# Nanobody mutants against an Amycolatopsis pyridoxamine 5'-phosphate oxidase

The starting design is a 124-residue nanobody that the modelling cannot place reliably on its target, pyridoxamine 5'-phosphate oxidase from Amycolatopsis (possibly a single domain of it). All structures here, and all verdicts on whether binding rises, falls or holds, come from computation rather than measurement.

Target sequence: MTKNAPPRPLDETALSAFLAEHTFGALATLKRDGRPHLSTVLYDWDPGTREVRISTTEDRLKVKQLRNNPTASLYVSSADHWKFAVVEGKAELSEVTRTPEGERRLFITLKTDKLYGTALDIA

Starting nanobody: QVQLVESVGGLVQPGDSLRLSCAASGPGFFGGLMAWFRQVPGKEREFVSHILKGISIEYADSVEGRFTISRDSAKRTVYLQMNTLAPEDTAAYYCAAHTYGYYTSRYPEDYDSWGQGTLVTVSS

Numbering runs sequentially along each chain, with no antibody scheme. Each mutant is built on, and compared with, the best design so far, called the incumbent.

## 1. p.Asp110Ser

With the nanobody unplaced, its CDR3 residue Asp110 has no assignable partner. Predicted engagement of the target by the p.Asp110Ser mutant persists essentially unchanged. Removing this negative charge does not settle the pose, and the starting design remains the incumbent.

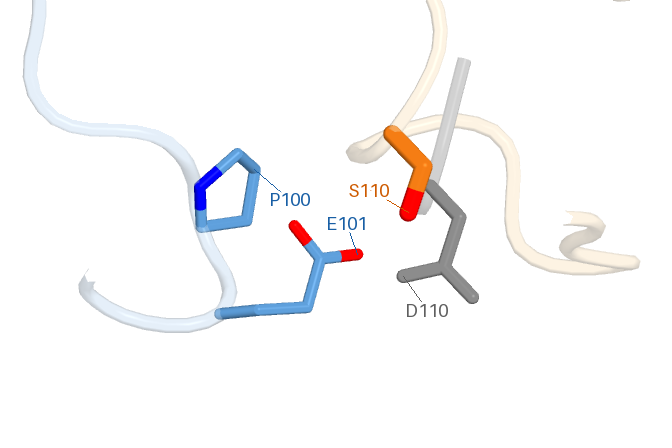
Close-up of p.Asp110Ser with target Pro100 and Glu101, showing the old side chain in gray, the new in orange and the target's residues in blue. Only one of the repeated predictions is pictured each time, with dashes for its possible hydrogen bonds; some don't hold up in repeat predictions, and the text doesn't count them.

## 2. p.Phe29Tyr

This replacement adds a hydroxyl to Phe29 in CDR1, whose contacts are undefined. Compared with the incumbent, the mutant shows no real change in predicted affinity. Its position on the target is still uncertain, and it is not kept.

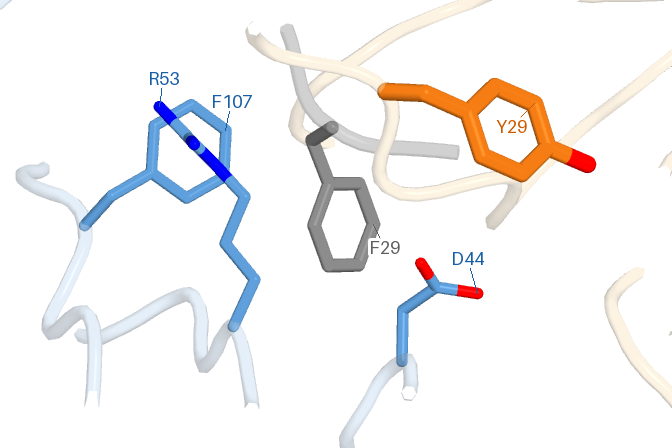
The p.Phe29Tyr replacement with target Asp44, Arg53 and Phe107.

## 3. p.Pro27Leu

Pro27, also in CDR1, has no established contact. As far as predicted binding goes, p.Pro27Leu is detrimental, and it is dropped. No dependable pose emerges, so there are no contacts to explain the loss.

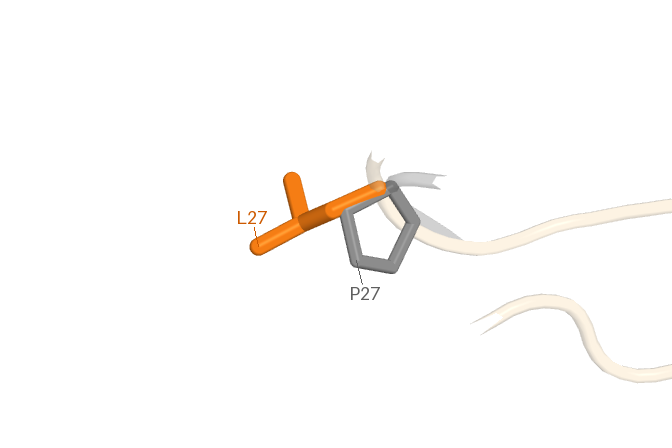
The p.Pro27Leu replacement, with the old binder laid onto the new pose and no target residue near enough to draw.

## 4. p.Gly31Asn

A polar side chain is added at Gly31, a CDR1 position with no known partner. Computed binding strength seems level with the incumbent's. The nanobody still finds no definite site, and the glycine stays.

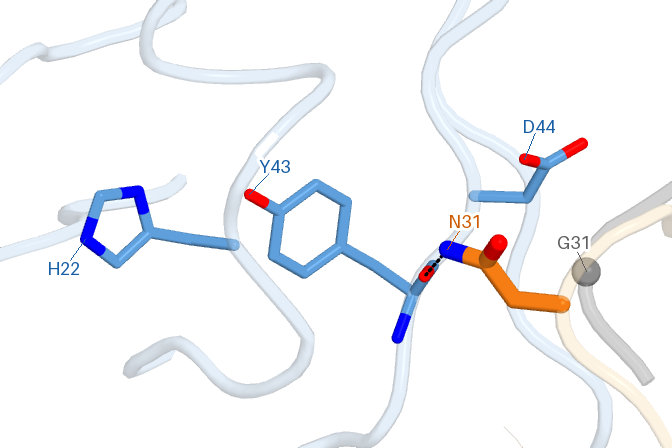
The p.Gly31Asn replacement with target His22, Tyr43 and Asp44.

## 5. p.Phe30Asn

Phe30 in CDR1, so far without defined contacts, gives way to a small amide. Following p.Phe30Asn, predicted binding is reduced. The pose stays unresolved, though losing an aromatic ring plausibly removes useful hydrophobic surface. The mutant is discarded.

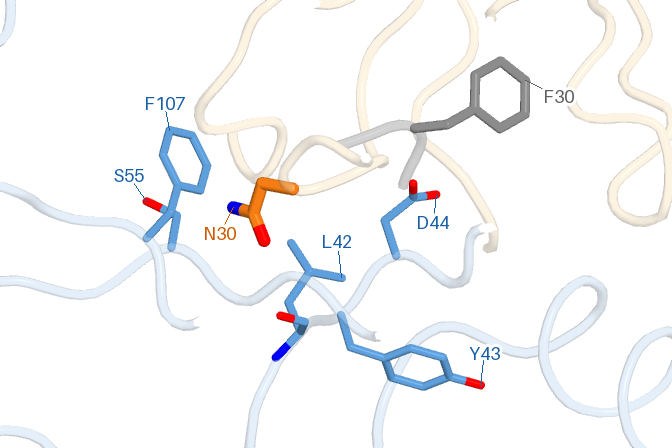
The p.Phe30Asn replacement with target Leu42, Tyr43 and Phe107, the old binder laid onto the new pose.

## 6. p.Pro27Thr

The nanobody's Pro27, still without a partner, now becomes threonine. Modelled binding under p.Pro27Thr is preserved, again with no trustworthy pose. Proline therefore seems dispensable, and the earlier loss may be particular to leucine. The incumbent stands.

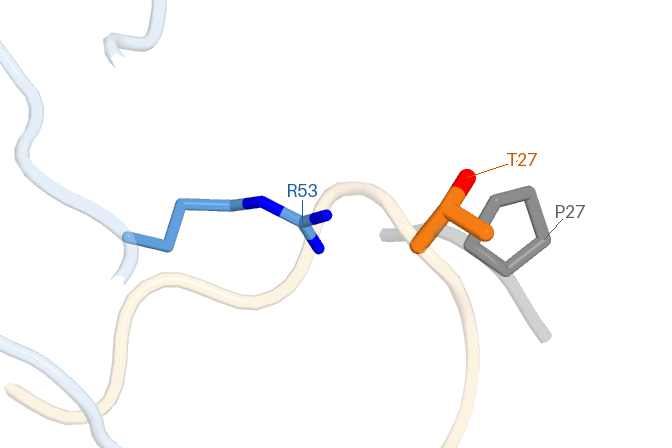
The p.Pro27Thr replacement with target Arg53.

## 7. p.Phe30Lys

A flexible, positively charged side chain replaces the nanobody's Phe30, whose contacts remain unknown. Predicted engagement of the target wanes, and the mutant is set aside. It has no settled pose, but two polar replacements have now fared badly here, suggesting a preference for a hydrophobic residue.

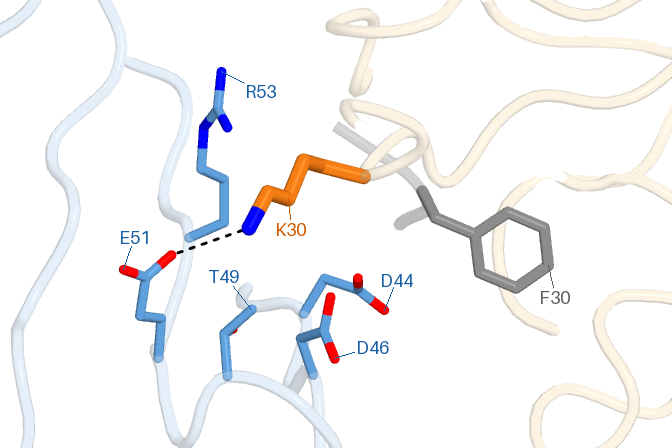
The p.Phe30Lys replacement with target Asp44, Asp46, Glu51 and Arg53.

## 8. p.His98Arg

His98 lies at the start of CDR3, with no assignable contact. Compared with the incumbent, the nanobody carrying p.His98Arg shows a gain in predicted affinity. A pose can now be read, in which Arg98 forms a salt bridge with Glu101 in a target loop. Arginine is longer than histidine and more reliably charged, which probably lets it anchor there. This mutant becomes the incumbent.

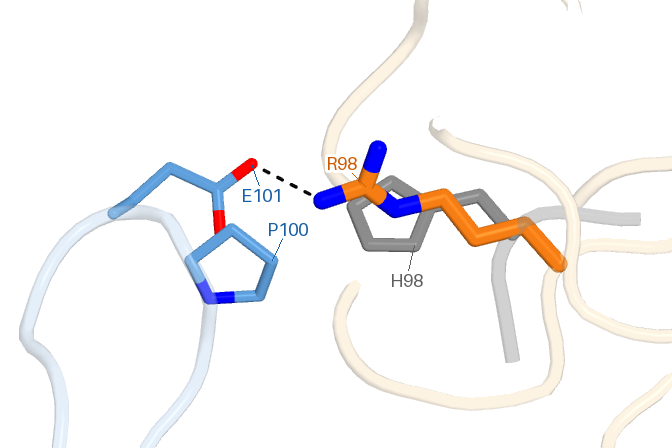
The p.His98Arg replacement with target Pro100 and Glu101.

## 9. p.Asp110Ser

This replacement returns on the Arg98 background, where the nanobody's Asp110 makes no lasting contact with the target. For predicted binding, p.Asp110Ser is beneficial, and it is carried forward. Ser110 only grazes target Glu101, so the likely gain is relief of repulsion between two acidic residues. That may matter only once Arg98 holds CDR3 nearby, which would explain the neutral result in mutant 1.

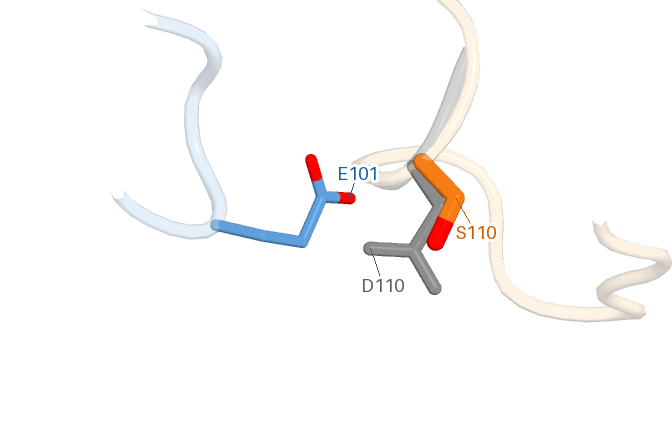
The p.Asp110Ser replacement with target Glu101, the old binder laid onto the new pose.

## 10. p.Thr99Asn/p.Tyr100Gln/p.Tyr103Arg

Three CDR3 residues change together. The nanobody's Thr99 brushes target Phe107. Its Tyr100 rests against target Thr99, Pro100 and Arg105 and hydrogen-bonds to Glu101, while its Tyr103 both lies against and hydrogen-bonds to target Glu103.

Predicted binding strength seems far higher than the incumbent's, and all three replacements are kept.

The pose shifts. Asn99 still only brushes target Phe107. Gln100 lies along target strand residues Arg105, Leu106 and Phe107, hydrogen-bonding to Thr97 and the Leu106 backbone. Arg103 sits against target Glu101 and Glu103. Elsewhere, nanobody Phe30 gains target Leu42 and Tyr43, and framework Ala74 meets Ala20 on a target helix. Nanobody Lys53 and Tyr102 lose hydrogen bonds to the backbones of target His22 and Leu42, respectively.

A slim amide may fit the strand better than a ring, and arginine should suit the acidic patch, but no replacement can be credited individually.

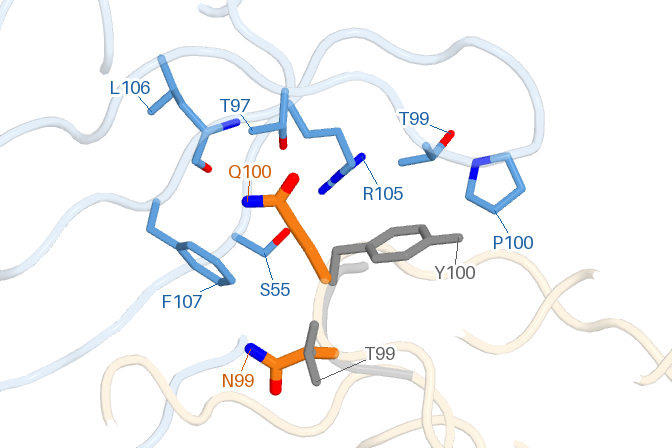
The p.Tyr100Gln and p.Thr99Asn replacements with target Thr97, Arg105, Leu106 and Phe107.

## 11. p.Phe29Tyr/p.Ile55Leu/p.Arg103Gly

In the incumbent, Phe29 leans on target Asp44, Ile55 of CDR2 on target Leu42, and Arg103 on target Glu101 and Glu103. Following the three replacements, computed binding is reduced, and the mutant is dropped.

Tyr29 keeps target Asp44 and adds a hydrogen bond from its backbone to target Arg53, but Leu55 and Gly103 hold no steady contact. Nanobody Gln100 loses target Leu106, and nanobody Gly101 loses its backbone hydrogen bond to target Ser55. A looser CDR3 and lost hydrophobic contact are plausible causes, though their shares cannot be separated.

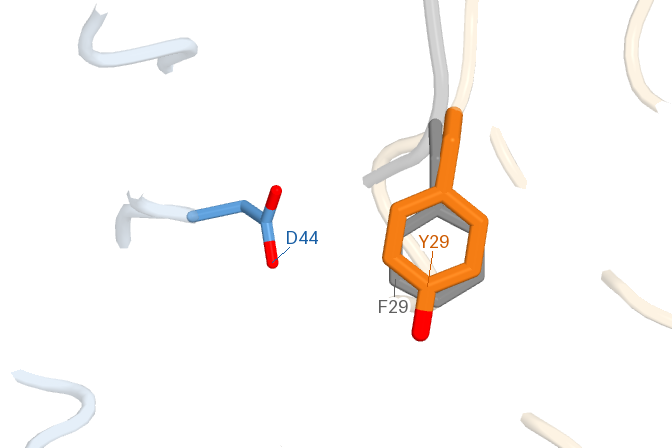
The p.Phe29Tyr replacement with target Asp44.

## 12. p.Phe29Asn

The nanobody's Phe29, resting on target Asp44, is replaced alone. Predicted binding under p.Phe29Asn is preserved, and the incumbent stays.

The pose moves, bringing Asn29 against target Phe107. The backbone of nanobody Gly28 hydrogen-bonds to target Arg53, and nanobody Lys53 bonds to the backbones of target Ala20 and His22. Meanwhile, nanobody Phe30 leaves target Leu42, Tyr43 and Ser55. New polar contacts apparently offset the lost packing, so position 29 need not be aromatic.

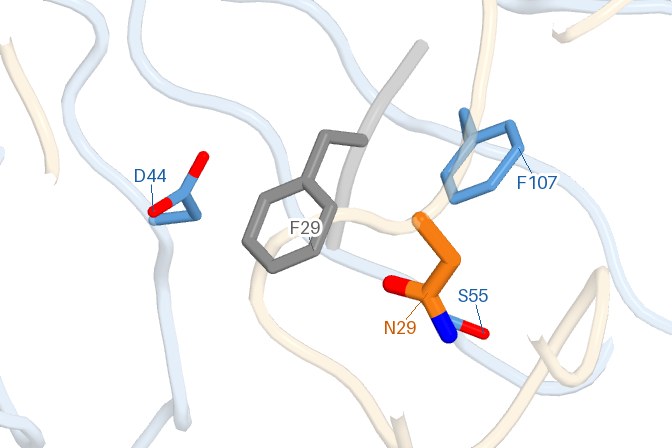
The p.Phe29Asn replacement with target Asp44, Ser55 and Phe107.

## 13. p.Phe29Val/p.Arg98Lys/p.Tyr102Gln

Beforehand, the nanobody's Phe29 touches target Asp44, its Arg98 pairs with target Glu101, and its Tyr102 covers target Leu42 and Arg105. Predicted engagement by this mutant wanes sharply, and it is rejected.

Val29 scarcely reaches target Arg53. Lys98 retains the salt bridge, while Gln102 keeps target Leu42 but not Arg105. Nanobody Phe30 loses target Leu42 and Tyr43, and Ala74 loses target Ala20. New contacts from nanobody Gly31, Lys53 and Ser73 do not appear to compensate. Reduced aromatic packing may be responsible, although none of the replacements is isolated.

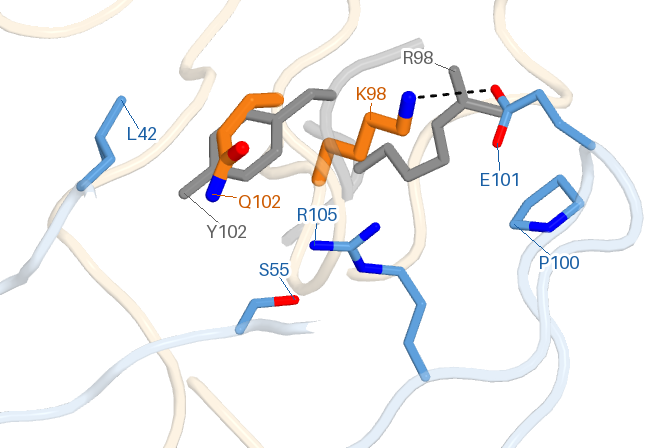
The p.Tyr102Gln and p.Arg98Lys replacements with target Leu42, Glu101 and Arg105.

## 14. p.Lys53Trp

Lys53 in CDR2 lies against target Thr23, hydrogen-bonds to the target's Tyr43 backbone and forms a salt bridge with its Asp44. Compared with the incumbent, the mutant shows a large loss of predicted affinity and is not kept.

Trp53 contacts target Thr23, Leu42 and Tyr43 but makes neither polar bond. CDR1 also rearranges: Phe29 leaves target Asp44, and Phe30 trades target Leu42 and Tyr43 for Asp44. Nanobody Tyr102 gains contacts with target Ser55 and the Leu42 backbone. The indole probably costs twice, removing a charge pair and crowding out Phe30.

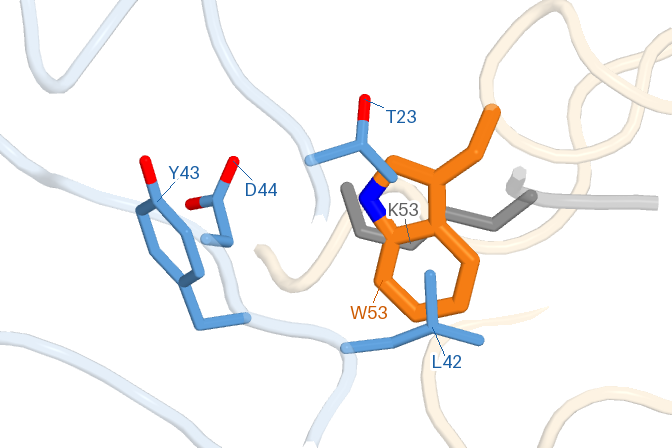
The p.Lys53Trp replacement with target Thr23, Leu42, Tyr43 and Asp44.

## 15. p.Phe30Leu/p.Arg98Leu/p.Asn99Thr

The incumbent's Phe30 nestles among target Leu42, Tyr43, Arg53, Ser55 and Phe107. Its Arg98 pairs with target Glu101, and its Asn99 skims target Phe107. For predicted binding, the combination is strongly detrimental, and it is discarded.

The nanobody adopts a different pose. Leu98 has no stable partner, while Leu30 and Thr99 hydrogen-bond through their backbones to target Asp44 and Arg53, respectively. Losing both the ring and the salt bridge is the likely cause, consistent with the earlier single replacements at positions 30 and 98.

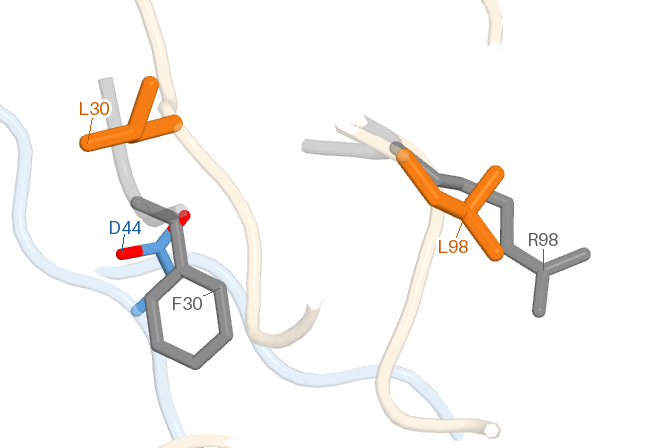
The p.Phe30Leu and p.Arg98Leu replacements with target Asp44, the old binder laid onto the new pose.

## The final design and what the target wants

The best design is mutant 10, carrying p.His98Arg/p.Thr99Asn/p.Tyr100Gln/p.Tyr103Arg/p.Asp110Ser. It is predicted to bind far better than the start, with moderate confidence in the interface.

Final nanobody: QVQLVESVGGLVQPGDSLRLSCAASGPGFFGGLMAWFRQVPGKEREFVSHILKGISIEYADSVEGRFTISRDSAKRTVYLQMNTLAPEDTAAYYCAARNQGYRTSRYPESYDSWGQGTLVTVSS

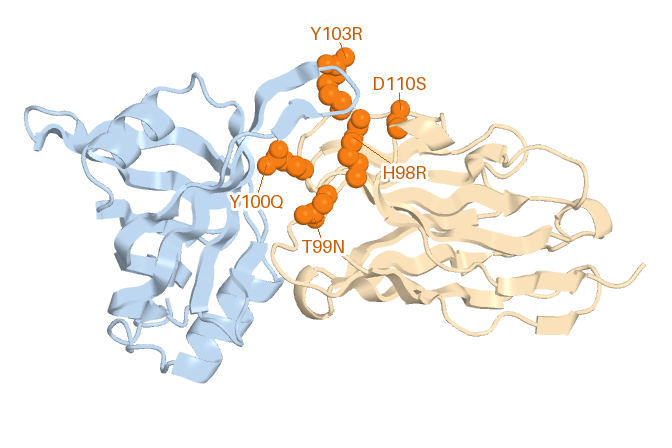
The whole final complex, with the target pale blue, the binder pale orange and side chains that differ from the start as orange spheres.

The predictions favor positive charges facing two acidic patches. Nanobody Arg98 and Arg103 meet the target's Glu101 and Glu103 patch, with neutral Ser110 nearby. Nanobody Lys53 pairs with target Asp44, and framework Arg76, never varied, with Asp44 and Asp46.

Between these patches, the models favor hydrophobic packing around target Leu42 by nanobody Phe30, Ile55 and Tyr102, with Gln100 and the Gly101 backbone hydrogen-bonding to target strands. Support for positions 55, 100, 102 and 103 comes only from combined replacements, while position 29 appears tolerant.

The predictions argue against a bulky aromatic at nanobody position 53, polar residues at 30, leucine at 27, an acidic residue at 110 and giving up the positive charge at 98.